Minibinder design against an Acinetobacter DUF600 family protein

The target is a DUF600 family protein from Acinetobacter, or possibly one domain of it. Its sequence is MEDQLNLLNDLAIEIFTLLDGKEHPYRYEYKFNPDEGWAQFGLYFTKNSEMTSVSLNEISFEHLIPLCEKLHQVMNAHTGGDWRKFILDINEKKEVKTNFIYEIQSCMDEFND

The site spans target strand residues, notably W38 to G42, helix residues such as E62, I65, E69, E110 and F111, and loop residues including E36, L56, C107 and M108. All structures and binding outcomes here are computed, not measured.

The starting binder has 73 residues: QNFNDYVKLSPSEREAFIKMLSKIDKDDKELVKSLLEILKNPKEGIVRLEDLRAVMRFAAKNGILPDKLKKNQ

Here is the predicted structure of the unmutated complex.
């Protein structure tokens, strides 16, 4: 439990650092499927009242991936749960909200007849 | 719904995509060349979701989508 909270705090602090000066809300999404061998992720902020994706060419945020992997490992070890998607939201009051989704995720399903 | 999202591929999935993209490469498409360069870098393996989908759509339409990249991987 404490390790889970520490990892979530580390993620939030890093997102604050990466997006300093950007308009809230901020969002990070991470989903994966170990059987299919992929992880999908995205980082977002607000621009002109619209959710805007961060480009890796402008801000490097791929280092959030190991934190998400560790978070999954810690939560699985503690509870036995196996979430497949994680969403982290940070509002204008710097309040952090997390959502864990346990349904098996798809990335490439539109090409698998 | 997934614009500008990114995908990190496992080594096995990277090899499957490299094999598929090599079959397309003689069509001299700039997207294919760009993805091959990224995927052949051993420390990378992160591609834009939109780029990956575009190549997959082309491969499926032309009957060159490898079995390894199909639903039962």
């Amino acid at each position: 439990m404490e390790d889970q909270l520490n990892l979530l705090n580390d993620l939030a602090i890093e997102i604050f650092t990466l997006l300093d000066g950007k308009e809230h809300p901020y969002r990070y999404e991470y989903k994966f499927n170990p059987d299919e061998g992929w992880a999908q992720f995205g980082l977002y902020f607000t621009k002109n009242s619209e959710m805007t994706s961060v480009s890796l060419n402008e801000i490097s945020f791929e280092h959030l991936i190991p934190l998400c992997e560790k978070l999954h490992q810690v939560m699985n070890a503690h509870t036995g749960g196996d979430w497949r998607k994680f969403i982290l939201d940070i509002n204008e009051k710097k309040e952090v909200k997390t959502n864990f989704i346990y349904e098996i995720q798809s990335c490439m399903d539109e090409f698998n007849d | 719904q997934n614009f500008n999202d990114y995908v990190k591929l496992s080594p096995s999935e990277r090899e499957a995509f490299i094999k598929m993209l090599s079959k397309i490469d003689k069509d001299d498409k700039e997207l294919v060349k760009s993805l091959l360069e990224i995927l052949k870098n051993p420390k990378e393996g992160i591609v834009r979701l939109e780029d990956l989908r575009a190549v997959m759509r082309f491969a499926a339409k032309n009957g060159i989508l490898p079995d390894k990249l199909k639903k039962n991987q």

Its first strand pairs with target A39 and F41 through backbone hydrogen bonds, while its third helix lies against target M108, E110 and F111. Each candidate is made from and compared with the reference, the best design so far, beginning with this one. Mutations always refer to the binder.

The first candidate, K71L+Q73H, ranks level with the reference. Neither original residue holds a steady contact. Leucine in the fourth helix now packs against target W38, C107 and M108, and the terminal histidine reaches target E36 and N112. These extra contacts bring no net advantage, and neither mutation is kept.

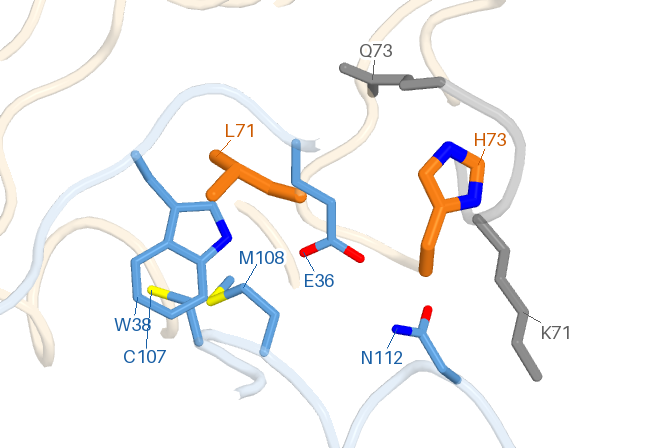
K71L+Q73H near target E36, W38, C107, M108 and N112, with the old binder overlaid on the new pose, old side chains gray, new ones orange and target residues blue. The close-ups each come from a single predicted structure, whose polar contacts are dashed; only those that persist from model to model count as bonds in the text.

With Y6N+R53M, computed binding is essentially unchanged, so the reference stays. Asparagine preserves the first strand's pairing with target F41 and trades a hydrogen bond to the target L56 backbone for one to the F41 backbone. Methionine extends the third helix's contact at position 53 from target E110 to M108 and F111. The strand evidently pairs without an aromatic ring at position 6.

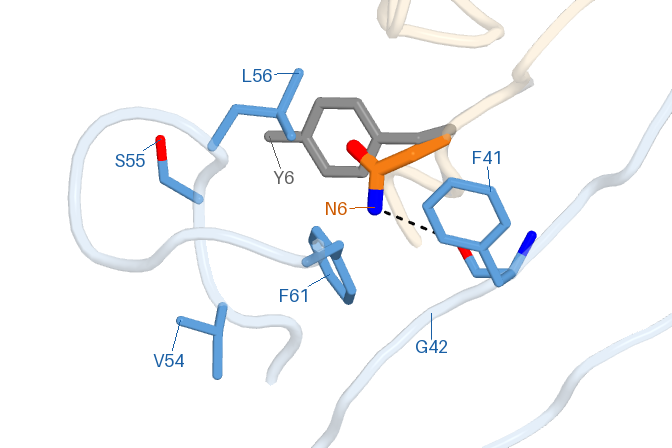
Y6N beside target F41, L56 and F61.

K8E+E13Q scores below the reference and is dropped. Position 8 keeps its backbone bond to target A39, but now places a negative charge near target E69. Glutamine in the first helix adds a hydrogen bond to the target E36 backbone. Charge repulsion is the likelier cost, though the two mutations are not separated.

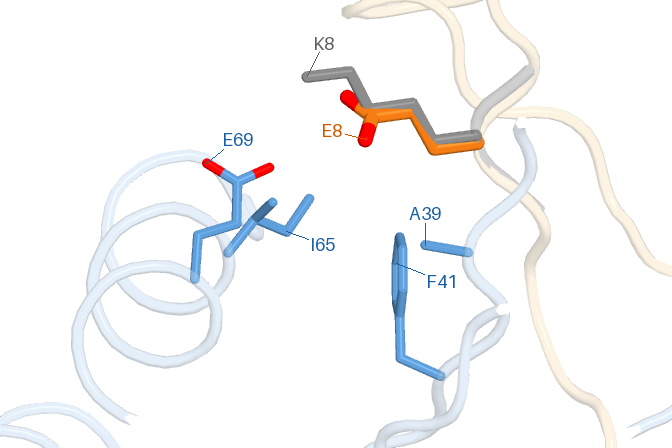
K8E with target A39, F41, I65 and E69.

Computed binding goes up with E13V+M56L, which becomes the reference. Glutamate 13 lay against target E36 and G37, whereas valine touches only G37, so removing an acid from beside another acid may help. Leucine 56, in the third helix, covers the same target M108 and F111 as methionine with a less flexible side chain. Elsewhere, binder F17 reaches target M108 and binder K71 forms a salt bridge with target D109.

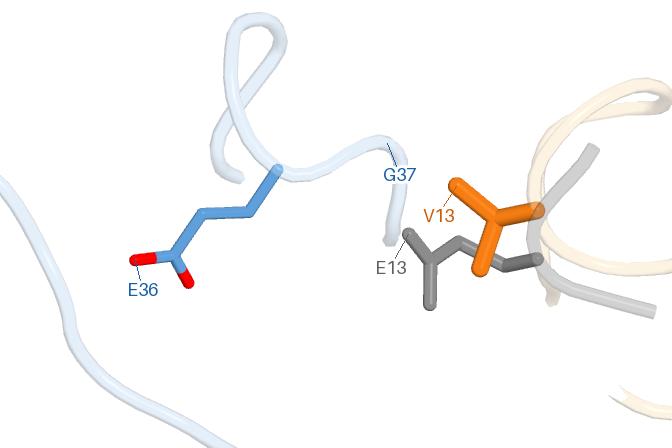
E13V next to target E36 and G37.

V13T+L49Q ranks about the same and is not retained. Threonine stays against target G37 and hydrogen-bonds to the E36 backbone, while glutamine in the third helix packs on target Q40, which leucine only grazed. The pose shifts, however, and binder V7, F17 and L52 lose contacts with target C107 or M108, perhaps offsetting the gains.

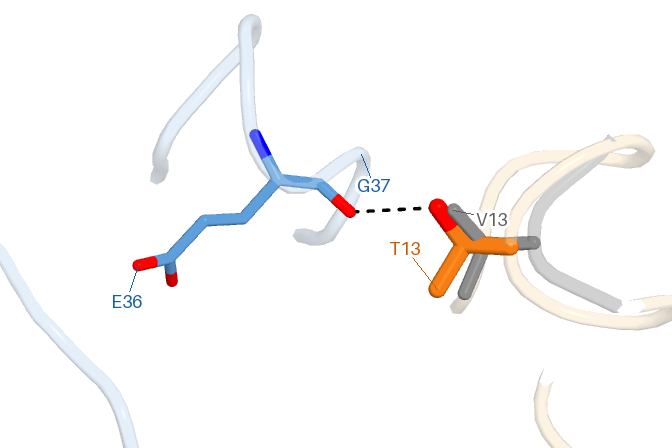
V13T next to target E36 and G37.

The candidate Y6D+K8R+L52F+A60K scores above the reference and replaces it. Aspartate 6 and arginine 8 maintain the strand pairing, although position 6 gives up contacts with target S55 and F61. In the third helix, phenylalanine 52 packs on target C107 where leucine met M108, and lysine 60 lies against target F111, which alanine hardly reached. Larger side chains plausibly fill this hydrophobic patch better, but no single mutation can take the credit.

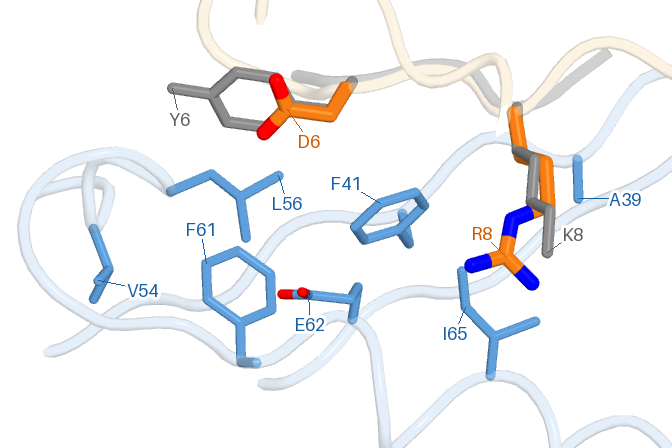
Y6D+K8R with target A39, F41, L56, F61 and I65.

I24V+L69I also ranks higher and is carried forward. Loop position 24 has no lasting target contact with either residue. In the fourth helix, isoleucine 69 keeps leucine's contacts with target E36 and M108 and adds C107, suggesting that its branching fits well here. Binder K60 also reaches target M108, and binder N72 gains a hydrogen bond to target E36.

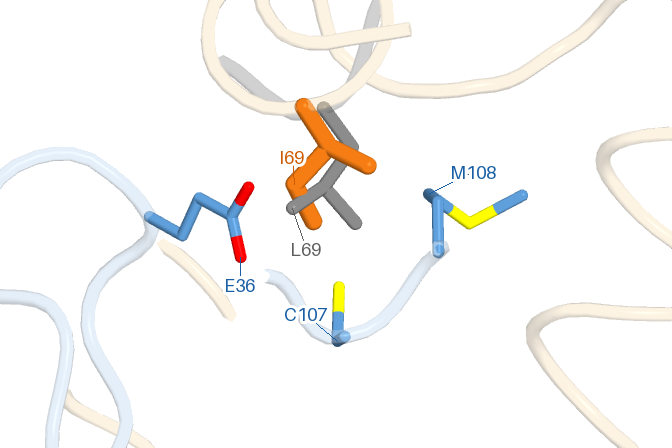
L69I against target E36, C107 and M108.

For P42A+K68A, computed binding goes up, making this the new reference. Loop position 42 makes no steady contact before or after. Shortening residue 68 in the fourth helix largely removes its contact with target D35, while binder R8 gains packing against target I65. The contacts do not clearly explain the improvement.

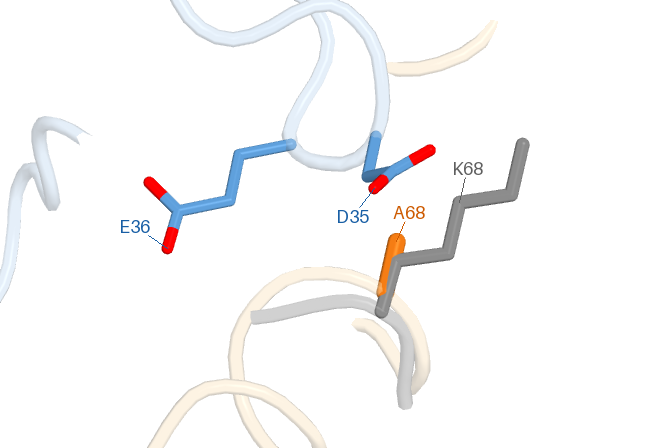
K68A near target D35 and E36.

R53M+F58I ranks lower and is discarded. Methionine touches target E110 and F111 but cannot make arginine's salt bridge to E110, and binder K60 loses its hydrogen bond to the target F111 backbone. Position 58, also in the third helix, holds no target contact either way. Since R53M was tolerated earlier alongside Y6N, the salt bridge may matter more in this reference, or F58I may disturb the binder's own packing.

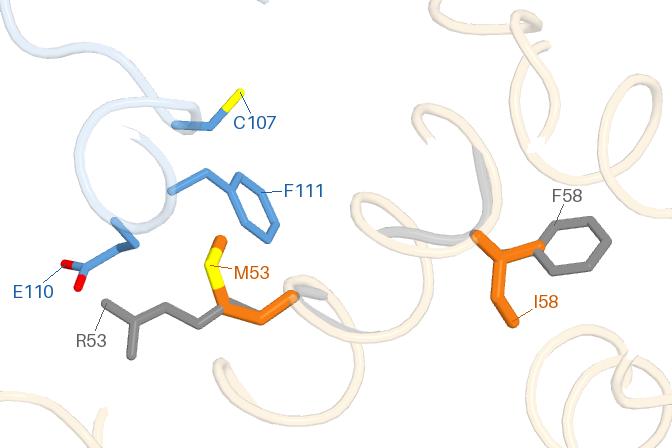
R53M+F58I, with target C107, E110 and F111.

Computed binding goes down sharply with E44D+F52M+N72V+Q73D, and the reference stands. Methionine 52 loses the ring's contacts with target W38 and C107. Near the binder's end, valine 72 swaps a hydrogen bond to target E36 for packing on S106, and aspartate 73 lets go of target M108. Loop residue 44 loses only a faint contact with target E62. Binder L56 and K60 shed contacts too, so the damage is spread around the hydrophobic patch and could have several causes.

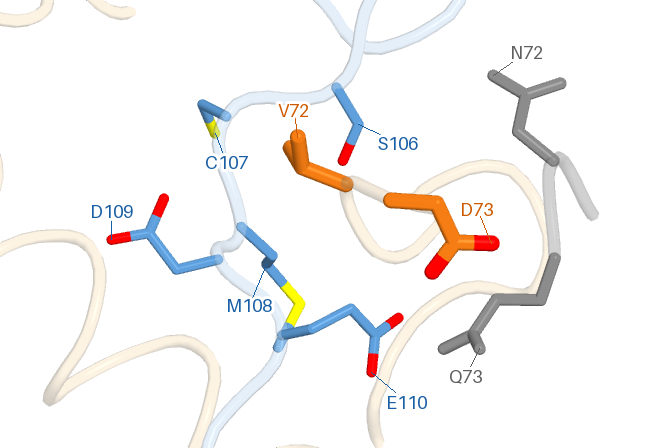
N72V+Q73D near target S106 to E110, with the old binder overlaid on the new pose.

N4H+D5E+K60S+A68N scores on a par with the reference and is not adopted. In the opening loop, histidine loses the hydrogen bond to target S53, while glutamate keeps those to target Q40 and Y44 and remains near the like-charged E29. Serine 60 gives up lysine's hold on target M108 and F111, and asparagine 68 bonds to the target D35 backbone. Neither N4 nor K60 seems indispensable, although gains may mask losses.

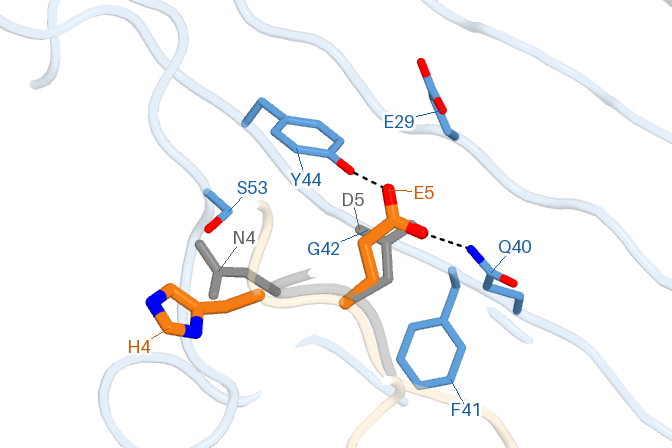
N4H+D5E with target E29, Q40, Y44 and S53.

S10T+L49A leaves computed binding about where it was, so the reference is unchanged. Threonine, in the loop after the first strand, reproduces serine's hydrogen bonds to target G37. Alanine 49 nearly loses contact with target Q40, and binder N72 no longer bonds to target E36. Both contacts appear to contribute little.

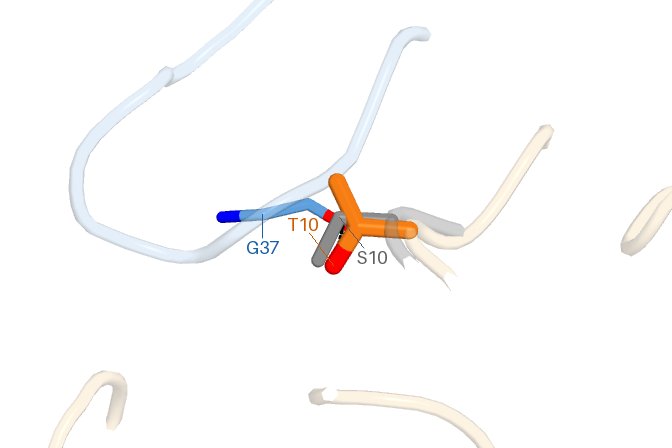
S10T beside target G37.

N4D+F52I scores far below the reference and is dropped. Aspartate loses the hydrogen bond to target S53. Isoleucine only brushes target M108, where phenylalanine packed on W38 and C107, and binder L56, R57 and K60 each lose a contact nearby. Because the S53 bond was expendable in the candidate containing N4H, suspicion falls mainly on the missing ring.

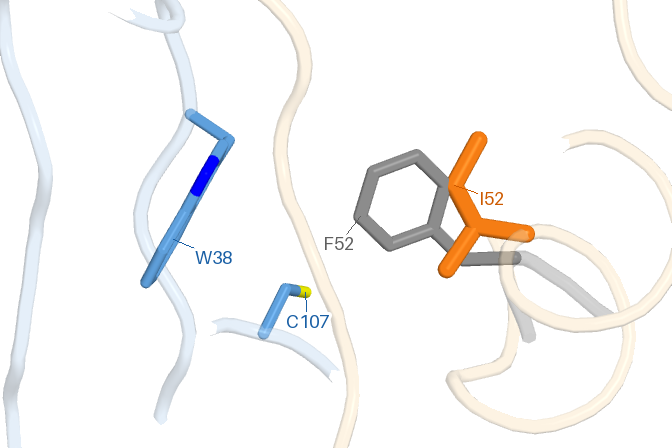
F52I with target W38 and C107.

The ranking holds steady for S10T+D27E, and neither mutation is kept. Threonine again makes the same bonds to target G37, and loop position 27 has no persistent target contact with either acid. These conservative swaps leave the interface much as it was.

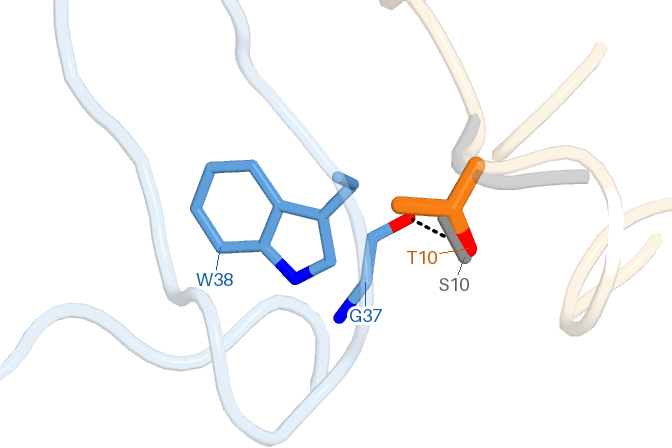
S10T near target G37 and W38.

S12A+S22E likewise ranks alongside the reference, which remains in place. Both positions are in the first helix, and neither engages the target before or after, consistent with the lack of effect.

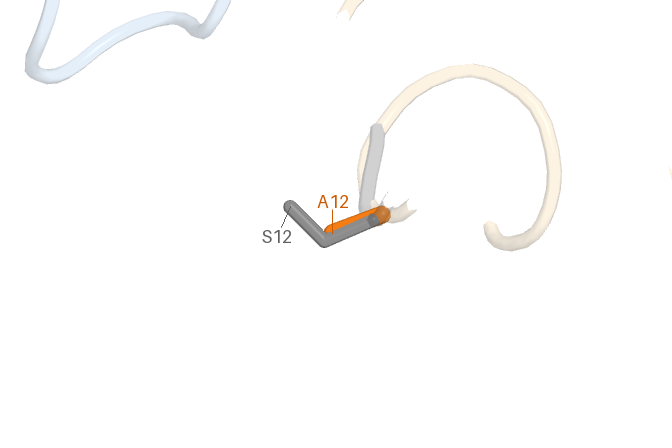
S12A, with no target residue close enough to be drawn.

With Q1N+F52I, computed binding goes down steeply, and the candidate is set aside. The first residue loses only glancing contacts with target Y44 and M51. Isoleucine 52 again fails to reach target W38 and C107, and binder L56 loses C107, despite new third-helix contacts with target E110 and F111. Two large drops sharing F52I, each with a different partner, strongly suggest that the flat aromatic ring supports this part of the interface.

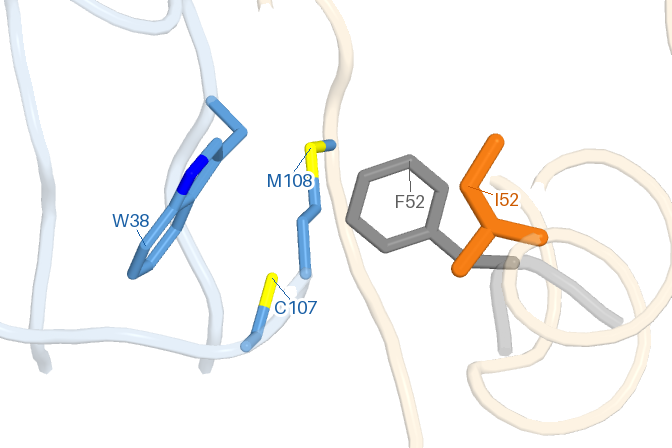
F52I with target W38, C107 and M108.

N4S+L65F ranks below the reference and is not kept. Position 4 still hydrogen-bonds to target S53, now through backbone, but loses its packing there. Loop residue 65 contacts target M108 as either leucine or phenylalanine, yet binder L56 and K60 both lose M108, and K60 loses its bond to the target F111 backbone. The bulkier ring may crowd them out, though N4S could contribute.

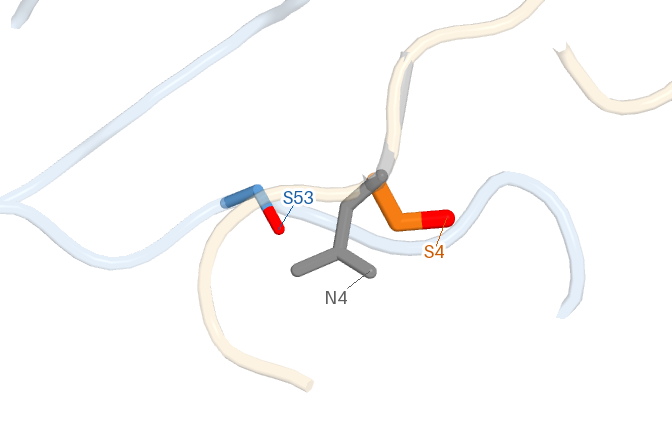
N4S beside target S53.

The best design overall is the reference reached with P42A+K68A. It ranks far higher than the start, has a confidently predicted interface, and carries Y6D+K8R+E13V+I24V+P42A+L52F+M56L+A60K+K68A+L69I.

Its sequence is QNFNDDVRLSPSVREAFIKMLSKVDKDDKELVKSLLEILKNAKEGIVRLEDFRAVLRFAKKNGILPDAIKKNQ

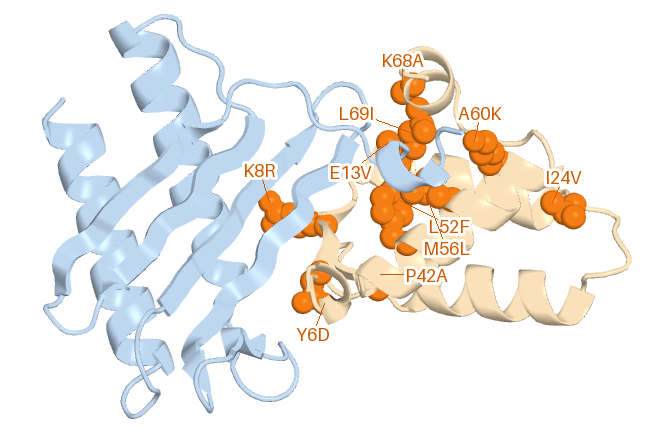
The final complex, with the target pale blue, the binder pale orange and side chains that differ from the start as orange spheres.

The predictions favor a binder that holds two parts of this target. Along the target strand, binder positions 6, 8 and 10 supply backbone hydrogen bonds to F41, A39 and G37, and an acid at binder position 5 bonds to Q40 and Y44. Position 6 accepts varied side chains. Position 8 suits a positive one, with arginine ending in a salt bridge to target E69, and position 13 suits a small uncharged one against target G37.

Around target W38, C107, M108 and F111, the predictions favor close hydrophobic packing, above all from binder F52, supported by L56, L65 and I69. At the edge, binder R53 pairs with target E110 and binder K60 lies along target F111, though both appear more replaceable. The changes to avoid are replacing the ring at 52 with isoleucine or methionine and, less certainly, putting an acid at 8 or extra bulk at 65.